Nanobody edits against the ribonuclease VapC

The nanobody covers a largely helical surface of VapC, a ribonuclease from an Acidobacteriota bacterium, where nonpolar side chains lie among polar and charged ones. All structures and binding outcomes here are computed, and experiments might show something different.

Target: MRTCLVDTGPFVSYLDREDTTHVDVADFLNNFKGRLTTTGAVIGEVMYFISELPYGPVSFAEFLIASQTHIVPLTASREVLSAAELMHRYRDTPMDFADATLVLLSEQTGTTEILTLDRRGFSTYRTAKGKAFSLVLR

Starting nanobody: EVQLVESGGGLVQPGGSLRLSCAASGYNFSLFAFGWYRQAPGKGREFVAAISPVGRTEYADSVKGRFTISRDNSKNTVYLQMNSLRAEDTAVYYCAAAFHFGSEDLYWGQGTQVTVSS

Modelled complex:
């Protein structure tokens, strides 16, 4: 089964039809046959950005249920430390916390395919084993 | 792209029932919200009912208790069961789809005529 990491941008774009990337993201998600996976930090960021959209938070929650998206918390203090170390390593990019948790999730699962709008960031980041991310949007 | 085809309309007497169907073609039917809208002669298109990806429903006040929206994800089909029909229910009924519940930007079917008349 194909697994794909999902970043904050695509979730926000999917829920906001006025977003310029909405069509590309919706096309991917509507054709994707595998498992979507993401982190608690990404969920928190999405909820922040969509809070003022009509039905935004409920629509997002319903999407996560209907798509069976697997959410990995990554909230243990040692995981937060690991994310902070990544943020420091990539401070010139910069890497935010949600991005760092996606890199940690990639390391834990071996998954490198990612749906993201942050092409510069995820083209730069590497897992601890040195693997590059495979960006599923052009 | 989502394509929507309605069926099941027709002529019915007041107090009667009809069941409308909306066959949706598209990739991941289970991710879409669906709705029914109607347009009576000389009026604008009005909301009738909606159903979310997880089955939560919403109805216009004028149809509550008489109409039931449902979905069958295995058949990629949305239904509108209309009971206790009244003359004022006469309209073209349109199936609509959206990526999420509450979206203002909808994909539309071509419509099916419902006529309630003695």
């Amino acid at each position: 089964m194909r697994t794909c990491l999902v970043d904050t941008g695509p979730f926000v774009s999917y829920l906001d039809r006025e977003d310029t990337t909405h069509v590309d993201v919706a096309d991917f998600l509507n054709n994707f046959k595998g498992r979507l996976t993401t982190t608690g930090a990404v969920i928190g960021e999405v909820m922040y950005f969509i809070s003022e959209l009509p039905y935004g938070p409920v629509s997002f929650a319903e999407f996560l249920i209907a798509s069976q998206t697997h959410i990995v918390p990554l909230t243990a203090s040692r995981e937060v430390l690991s994310a902070a170390e990544l943020m420091h390593r990539y401070r010139d990019t910069p890497m935010d916390f949600a991005d760092a948790t996606l890199v940690l999730l990639s390391e834990q699962t071996g998954t490198t395919e990612i749906l993201t709008l942050d092409r510069r960031g995820f083209s730069t980041y590497r897992t601890a084993k040195g693997k590059a991310f495979s960006l599923v949007l052009r | 792209e989502v394509q929507l085809v309605e069926s099941g309309g027709g002529l019915v007497q007041p107090g009667g029932s009809l069941r409308l169907s909306c066959a949706a073609s598209g990739y991941n039917f289970s991710l879409f919200a669906f709705g029914w809208y109607r347009q009576a002669p000389g009026k604008g298109r009005e909301f009738v009912a909606a159903i979310s990806p997880v089955g939560r429903t919403e109805y216009a006040d004028s149809v509550k208790g008489r109409f039931t929206i449902s979905r069958d994800n295995s058949k990629n089909t949305v239904y509108l069961q209309m009971n206790s029909l009244r003359a004022e229910d006469t309209a073209v009924y349109y199936c609509a789809a959206a990526f999420h519940f509450g979206s203002e930007d909808l994909y539309w079917g071509q419509g099916t005529q419902v006529t309630v008349s003695s």

Numbering runs sequentially along each chain, without an antibody scheme. Edited residues are always the binder's. Each candidate is made from the reference, the best design so far, which is initially the starting nanobody.

1. Y27→R, F32→Y and R56→Q. Y27 rests against target N30 and N31, F32 grazes target N30, and R56 forms a salt bridge with target E62. The candidate is predicted to bind worse and has no reliable pose. Neutral glutamine cannot keep the charge pair, which may contribute.

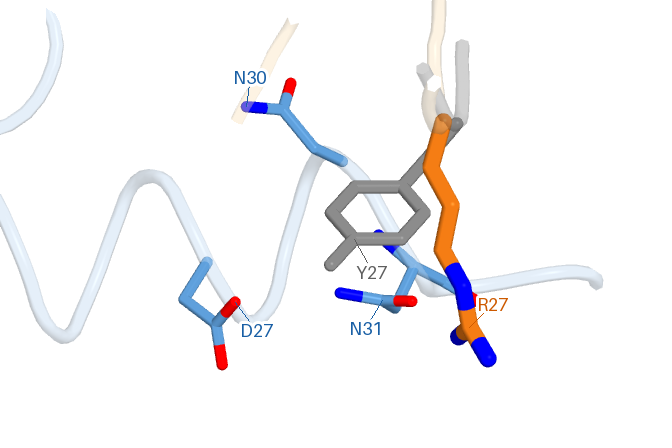
Y27→R, overlaid on the reference pose near target D27, N30 and N31, with the old side chain gray, the new one orange and target residues blue. These views use one predicted model apiece and draw its polar contacts as dashes; some don't hold up in repeat predictions, and the text doesn't count them.

2. N28→T, P53→R and G102→V. The old contacts are all faint: N28 with target L29, N30 and F32, P53 with target E62 and A66, and G102 with target Y55. Predicted binding is worse, and the placement is uncertain. Replacing proline and glycine may disturb the shapes of CDR2 and CDR3.

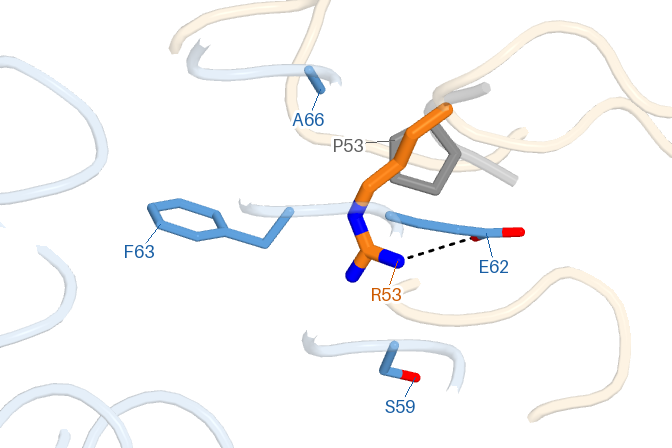
P53→R beside target S59, E62, F63 and A66.

3. S52→E, R56→L, E58→D and F99→N. S52 hydrogen-bonds to target E62, R56 pairs with that same carboxylate, E58 brushes target Y55, and F99 lies against target Y14, H22 and A26. This set is predicted to bind worse. No dependable pose emerges; an acid near target E62, the missing salt bridge and the lost ring are all plausible causes.

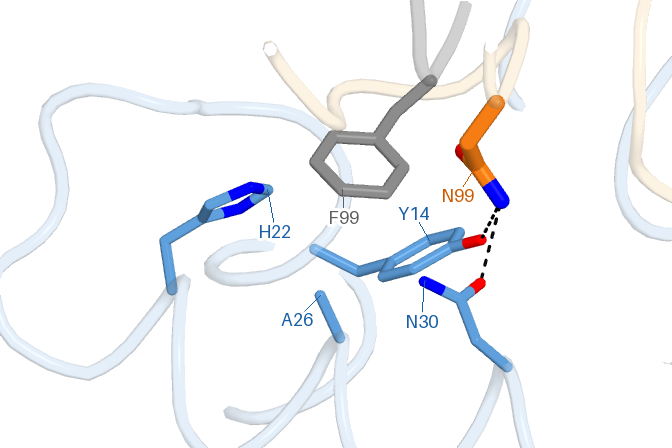
F99→N with target Y14, H22, A26 and N30.

4. L31→N. This CDR1 leucine sits against target F63, A66 and S67. With asparagine, the nanobody is predicted to bind worse and cannot be placed confidently. A polar amide probably suits this mostly nonpolar patch poorly.

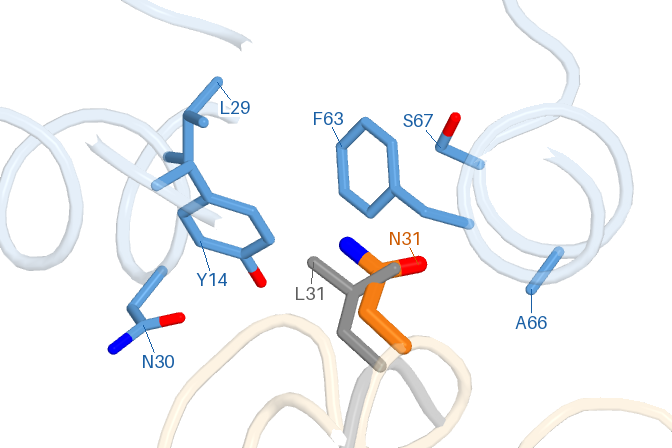
L31→N facing target F63, A66 and S67.

5. Y27→R, V54→A and R56→G. Y27 touches target N30 and N31, V54 leans on target E62 and I65, and R56 supplies the salt bridge. The prediction is for worse binding, with the pose unresolved. Shortening the CDR2 side chains likely removes packing and charge pairing, though the CDR1 edit may also matter.

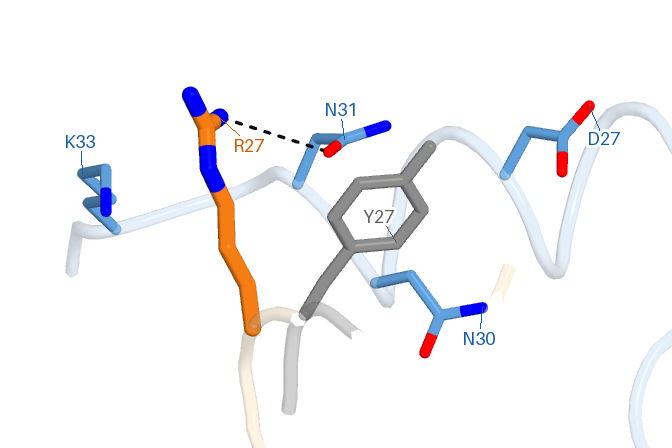
Y27→R near target D27, N30, N31 and K33.

6. S30→N, S52→N and F101→I. S30 skims target A66, S52 bonds to target E62, and the backbone of F101 hydrogen-bonds to target S59. Together the edits are predicted to worsen binding. Without a trustworthy pose the cause is unclear, but asparagine may not reproduce the short serine's bond to target E62.

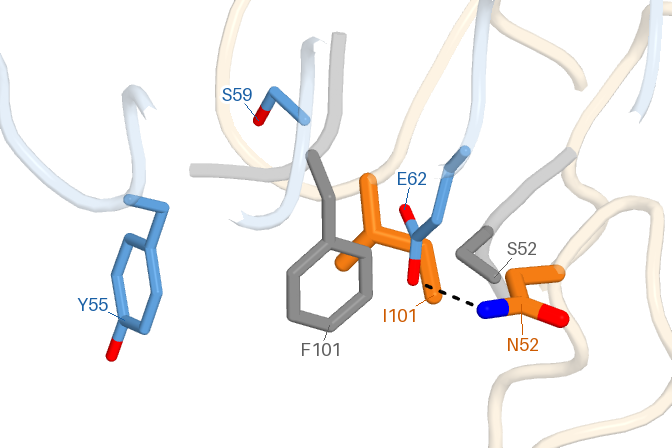
F101→I and S52→N with target Y55, S59 and E62.

7. L31→I. The leucine against target F63, A66 and S67 becomes its isomer. This candidate is predicted to bind worse, with no settled pose. Since asparagine also does worse, the patch seems to select for leucine's shape as well as its nonpolar character; isoleucine branches closer to the backbone.

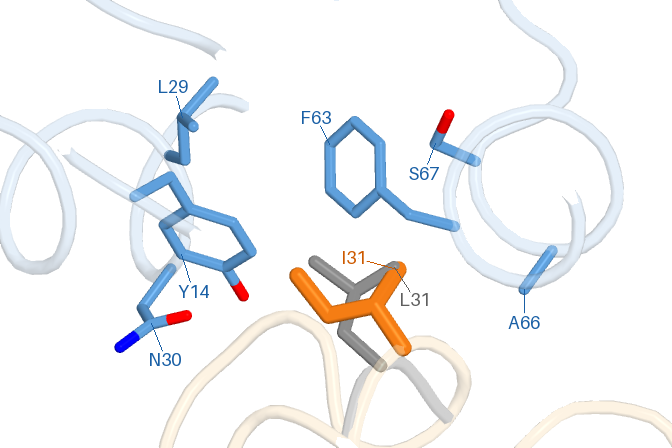
L31→I facing target F63, A66 and S67.

8. Y27→H, L31→S and Y107→Q. Y27 meets target N30 and N31, L31 covers the patch around target F63, and Y107 both touches and hydrogen-bonds to target R17. Binding is predicted to be worse, and the geometry is uncertain. Losing L31 could be enough, judging by the single edits there.

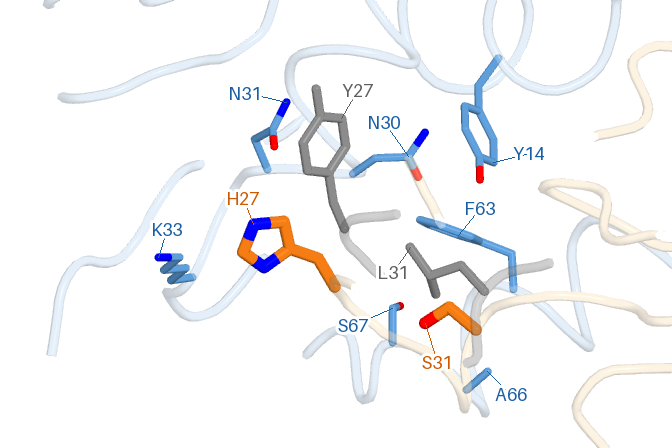
L31→S and Y27→H among target N30, N31, F63, A66 and S67.

9. Y27→N, N28→L, S30→R and H100→Y. Y27 lies on target N30 and N31, N28 grazes target L29, N30 and F32, and S30 skims target A66. H100 touches target L15 and S59 and hydrogen-bonds to the L15 backbone. The candidate is predicted to bind better and becomes the reference. N27 now makes backbone-mediated hydrogen bonds with target N30, L28 packs against target L29 and N30, and R30 bonds to the backbone of target A66. Y100 keeps histidine's contacts. A closer CDR1 fit is the likely gain, although no edit is isolated.

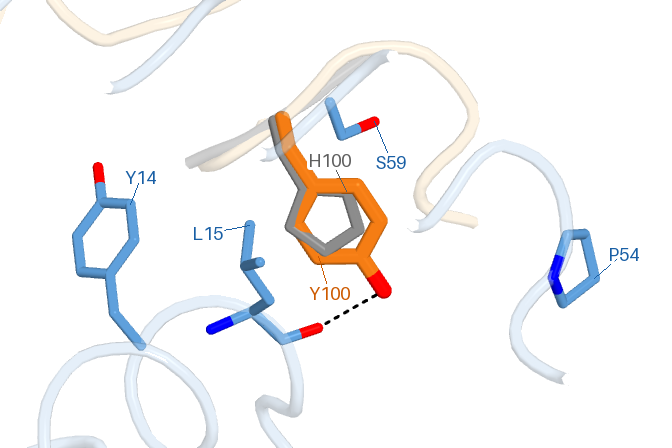
H100→Y with target Y14, L15, P54 and S59.

10. F101→Y. In the reference, F101 engages target S59 through a backbone hydrogen bond. The tyrosine version is predicted to bind far better and is carried forward. Y101 keeps that bond and settles against target Y55, V58, S59 and E62. Binder P53 gains packing on target E62, V54 adds a backbone bond to it, and binder Y100 trades contact with target S59 for Y14. The added hydroxyl has no evident bonding partner, so it may help by seating the ring better on this partly polar surface.

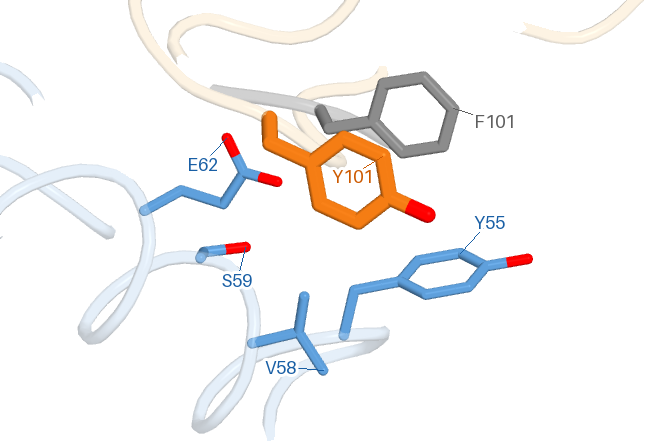
F101→Y with target Y55, V58, S59 and E62.

11. L28→F, S52→Y, V54→N and G102→Y. L28 contacts target A26, L29 and N30. S52 and the V54 backbone bond to target E62, V54 rests on target E62 and I65, and G102 brushes target Y55 and S59. This combination is predicted to bind far worse and yields no reliable pose. The new rings may crowd the interface, particularly where the small S52 meets target E62.

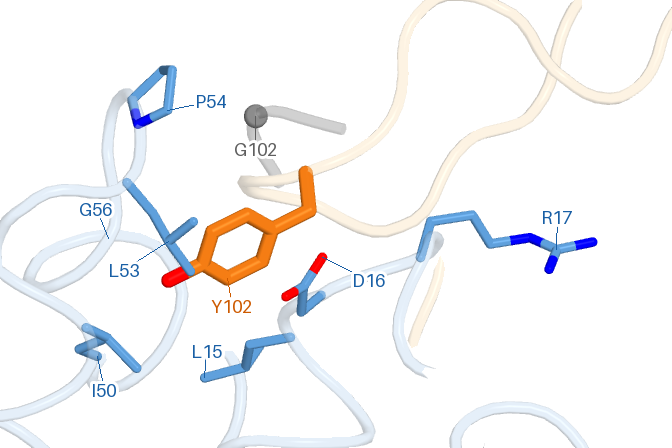
G102→Y, overlaid on the reference pose near target L15, D16, R17, I50, L53 and P54.

12. E104→T. This CDR3 glutamate has no persistent contact with the target. The edit is predicted to make binding worse. Threonine finds no steady partner either, while binder P53 loses its packing and V54 its backbone bond with target E62. The effect seems indirect, and local contacts do not explain it.

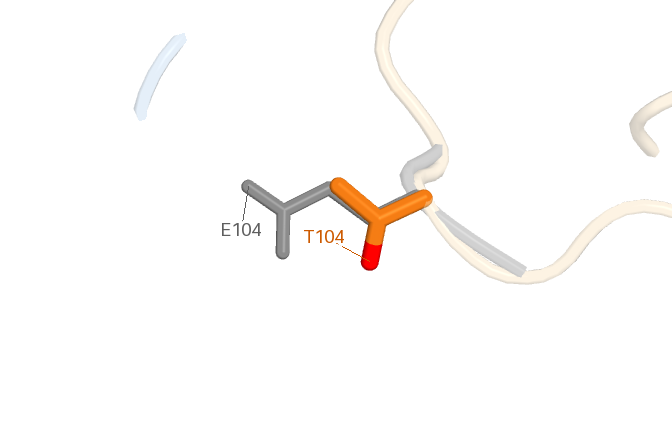
E104→T, with no target residue near enough to draw.

13. L28→F, R56→L and Y100→K. L28 sits on target A26, L29 and N30, and R56 pairs with target E62. Y100 lies against target Y14, L15 and R17, bonding to the backbones of L15 and R17. Predicted binding is far worse, with no credible placement. The salt bridge is no longer possible, and lysine replaces a ring with positive charge near target R17; either could be costly.

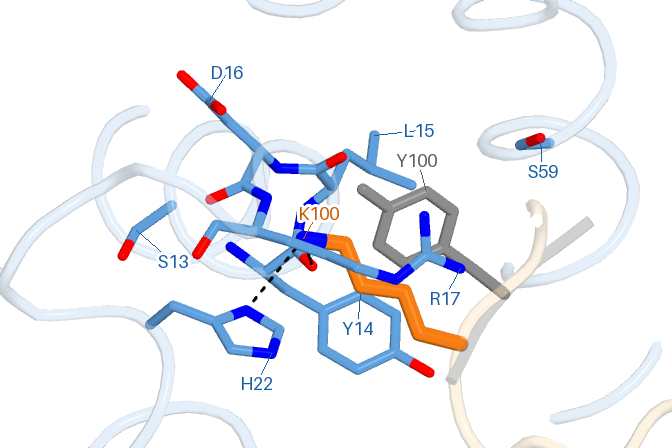
Y100→K among target Y14, L15, D16 and R17.

14. L28→M, F99→L, G102→Y and Y107→F. L28 touches target A26, L29 and N30. F99 contacts target Y14, R17, H22 and A26, and its backbone bonds to Y14. G102 grazes target Y55 and S59, and Y107 bonds to target R17. The candidate is predicted to bind worse. M28 additionally reaches target Y14 and Y102 rests on target Y55, but L99 keeps only the backbone bond and F107 has no steady contact. Binder N27, P53 and Y100 also shed contacts. The lost ring at 99 and hydroxyl at 107 may outweigh the new packing.

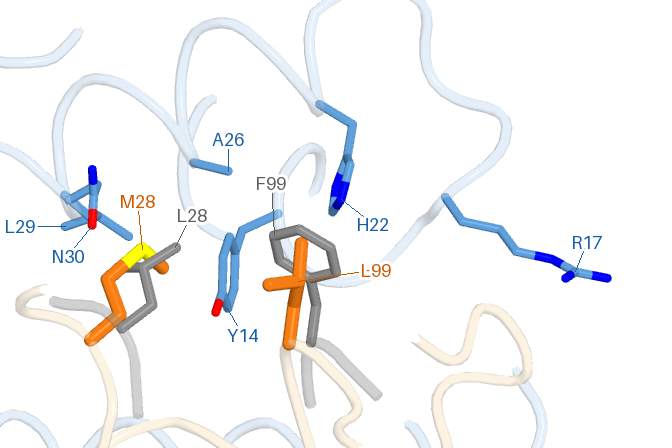
F99→L and L28→M with target Y14, R17, H22, A26, L29 and N30.

15. E104→T, D105→P and L106→A. D105 lies against target R17 and forms a salt bridge with it, while E104 and L106 have no steady contacts. This candidate is predicted to bind better and takes over as the reference. The backbones of T104 and P105 now hydrogen-bond to target R17, as does the threonine side chain, and A106 just reaches it. The salt bridge goes, along with binder Y107's bond to target R17 and binder P53's packing on target E62. Because E104→T alone does worse, the neighboring edits appear necessary, perhaps with proline holding the loop in a shape that presents its backbone.

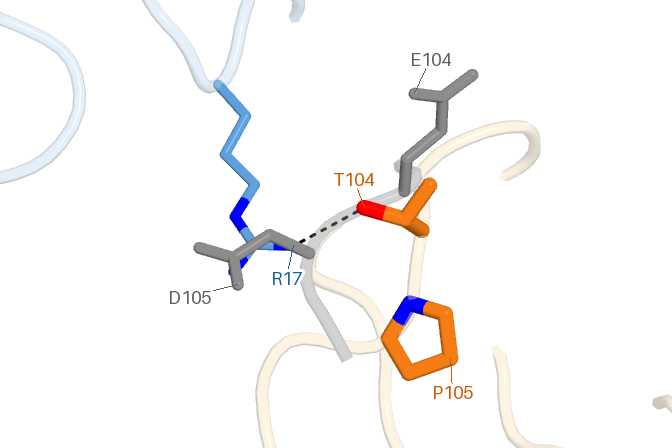
D105→P and E104→T beside target R17, with the earlier binder overlaid on the new pose.

16. R30→F, V54→L and G102→L. R30 now only brushes target A66 and Q68, V54 rests on target E62 and I65 with a backbone bond to E62, and G102 skims target Y55. The result is predicted to bind far worse. F30 packs against target A66, L102 against target Y55, and L54 keeps valine's contacts. However, binder F99 loses its bond to target Y14 and its packing on A26, while binder Y100 shifts from target Y14 to S59. The new side chains may push CDR3 out of position.

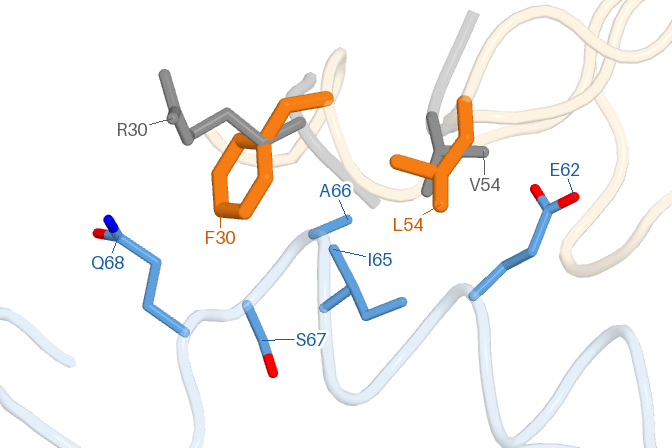
V54→L and R30→F with target E62, I65, A66, S67 and Q68.

The best design is candidate 15, which is predicted to bind far better than the start and has a confidently modelled interface. It carries Y27→N, N28→L, S30→R, H100→Y, F101→Y, E104→T, D105→P and L106→A.

Final nanobody: EVQLVESGGGLVQPGGSLRLSCAASGNLFRLFAFGWYRQAPGKGREFVAAISPVGRTEYADSVKGRFTISRDNSKNTVYLQMNSLRAEDTAVYYCAAAFYYGSTPAYWGQGTQVTVSS

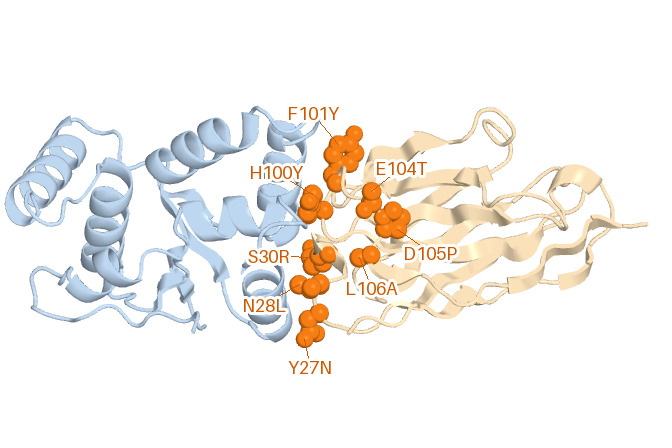
The final complex, with the target pale blue, the binder pale orange and side chains that differ from the start as orange spheres.

The predictions favor an aromatic run in CDR3: F99 against target Y14, H22 and A26, Y100 along target Y14, L15 and R17, and Y101 across target Y55, V58, S59 and E62. Tyrosine at 101 is the only gain traced to a single edit. Further along, T104, P105 and A106 are favored as a group that offers hydrogen bonds to target R17.

In CDR1, the models prefer leucine at 31 on target F63, A66 and S67, with polar N27 and nonpolar L28 around target N30. In CDR2, they favor keeping small, polar S52, compact V54 and positive R56 around target E62, though that evidence comes from combined edits. They argue against replacing L31 or, less directly, removing the rings at 99 and 100, neutralizing R56 or enlarging G102. Added packing is worth little in these predictions when the aromatic run loses contact with the target.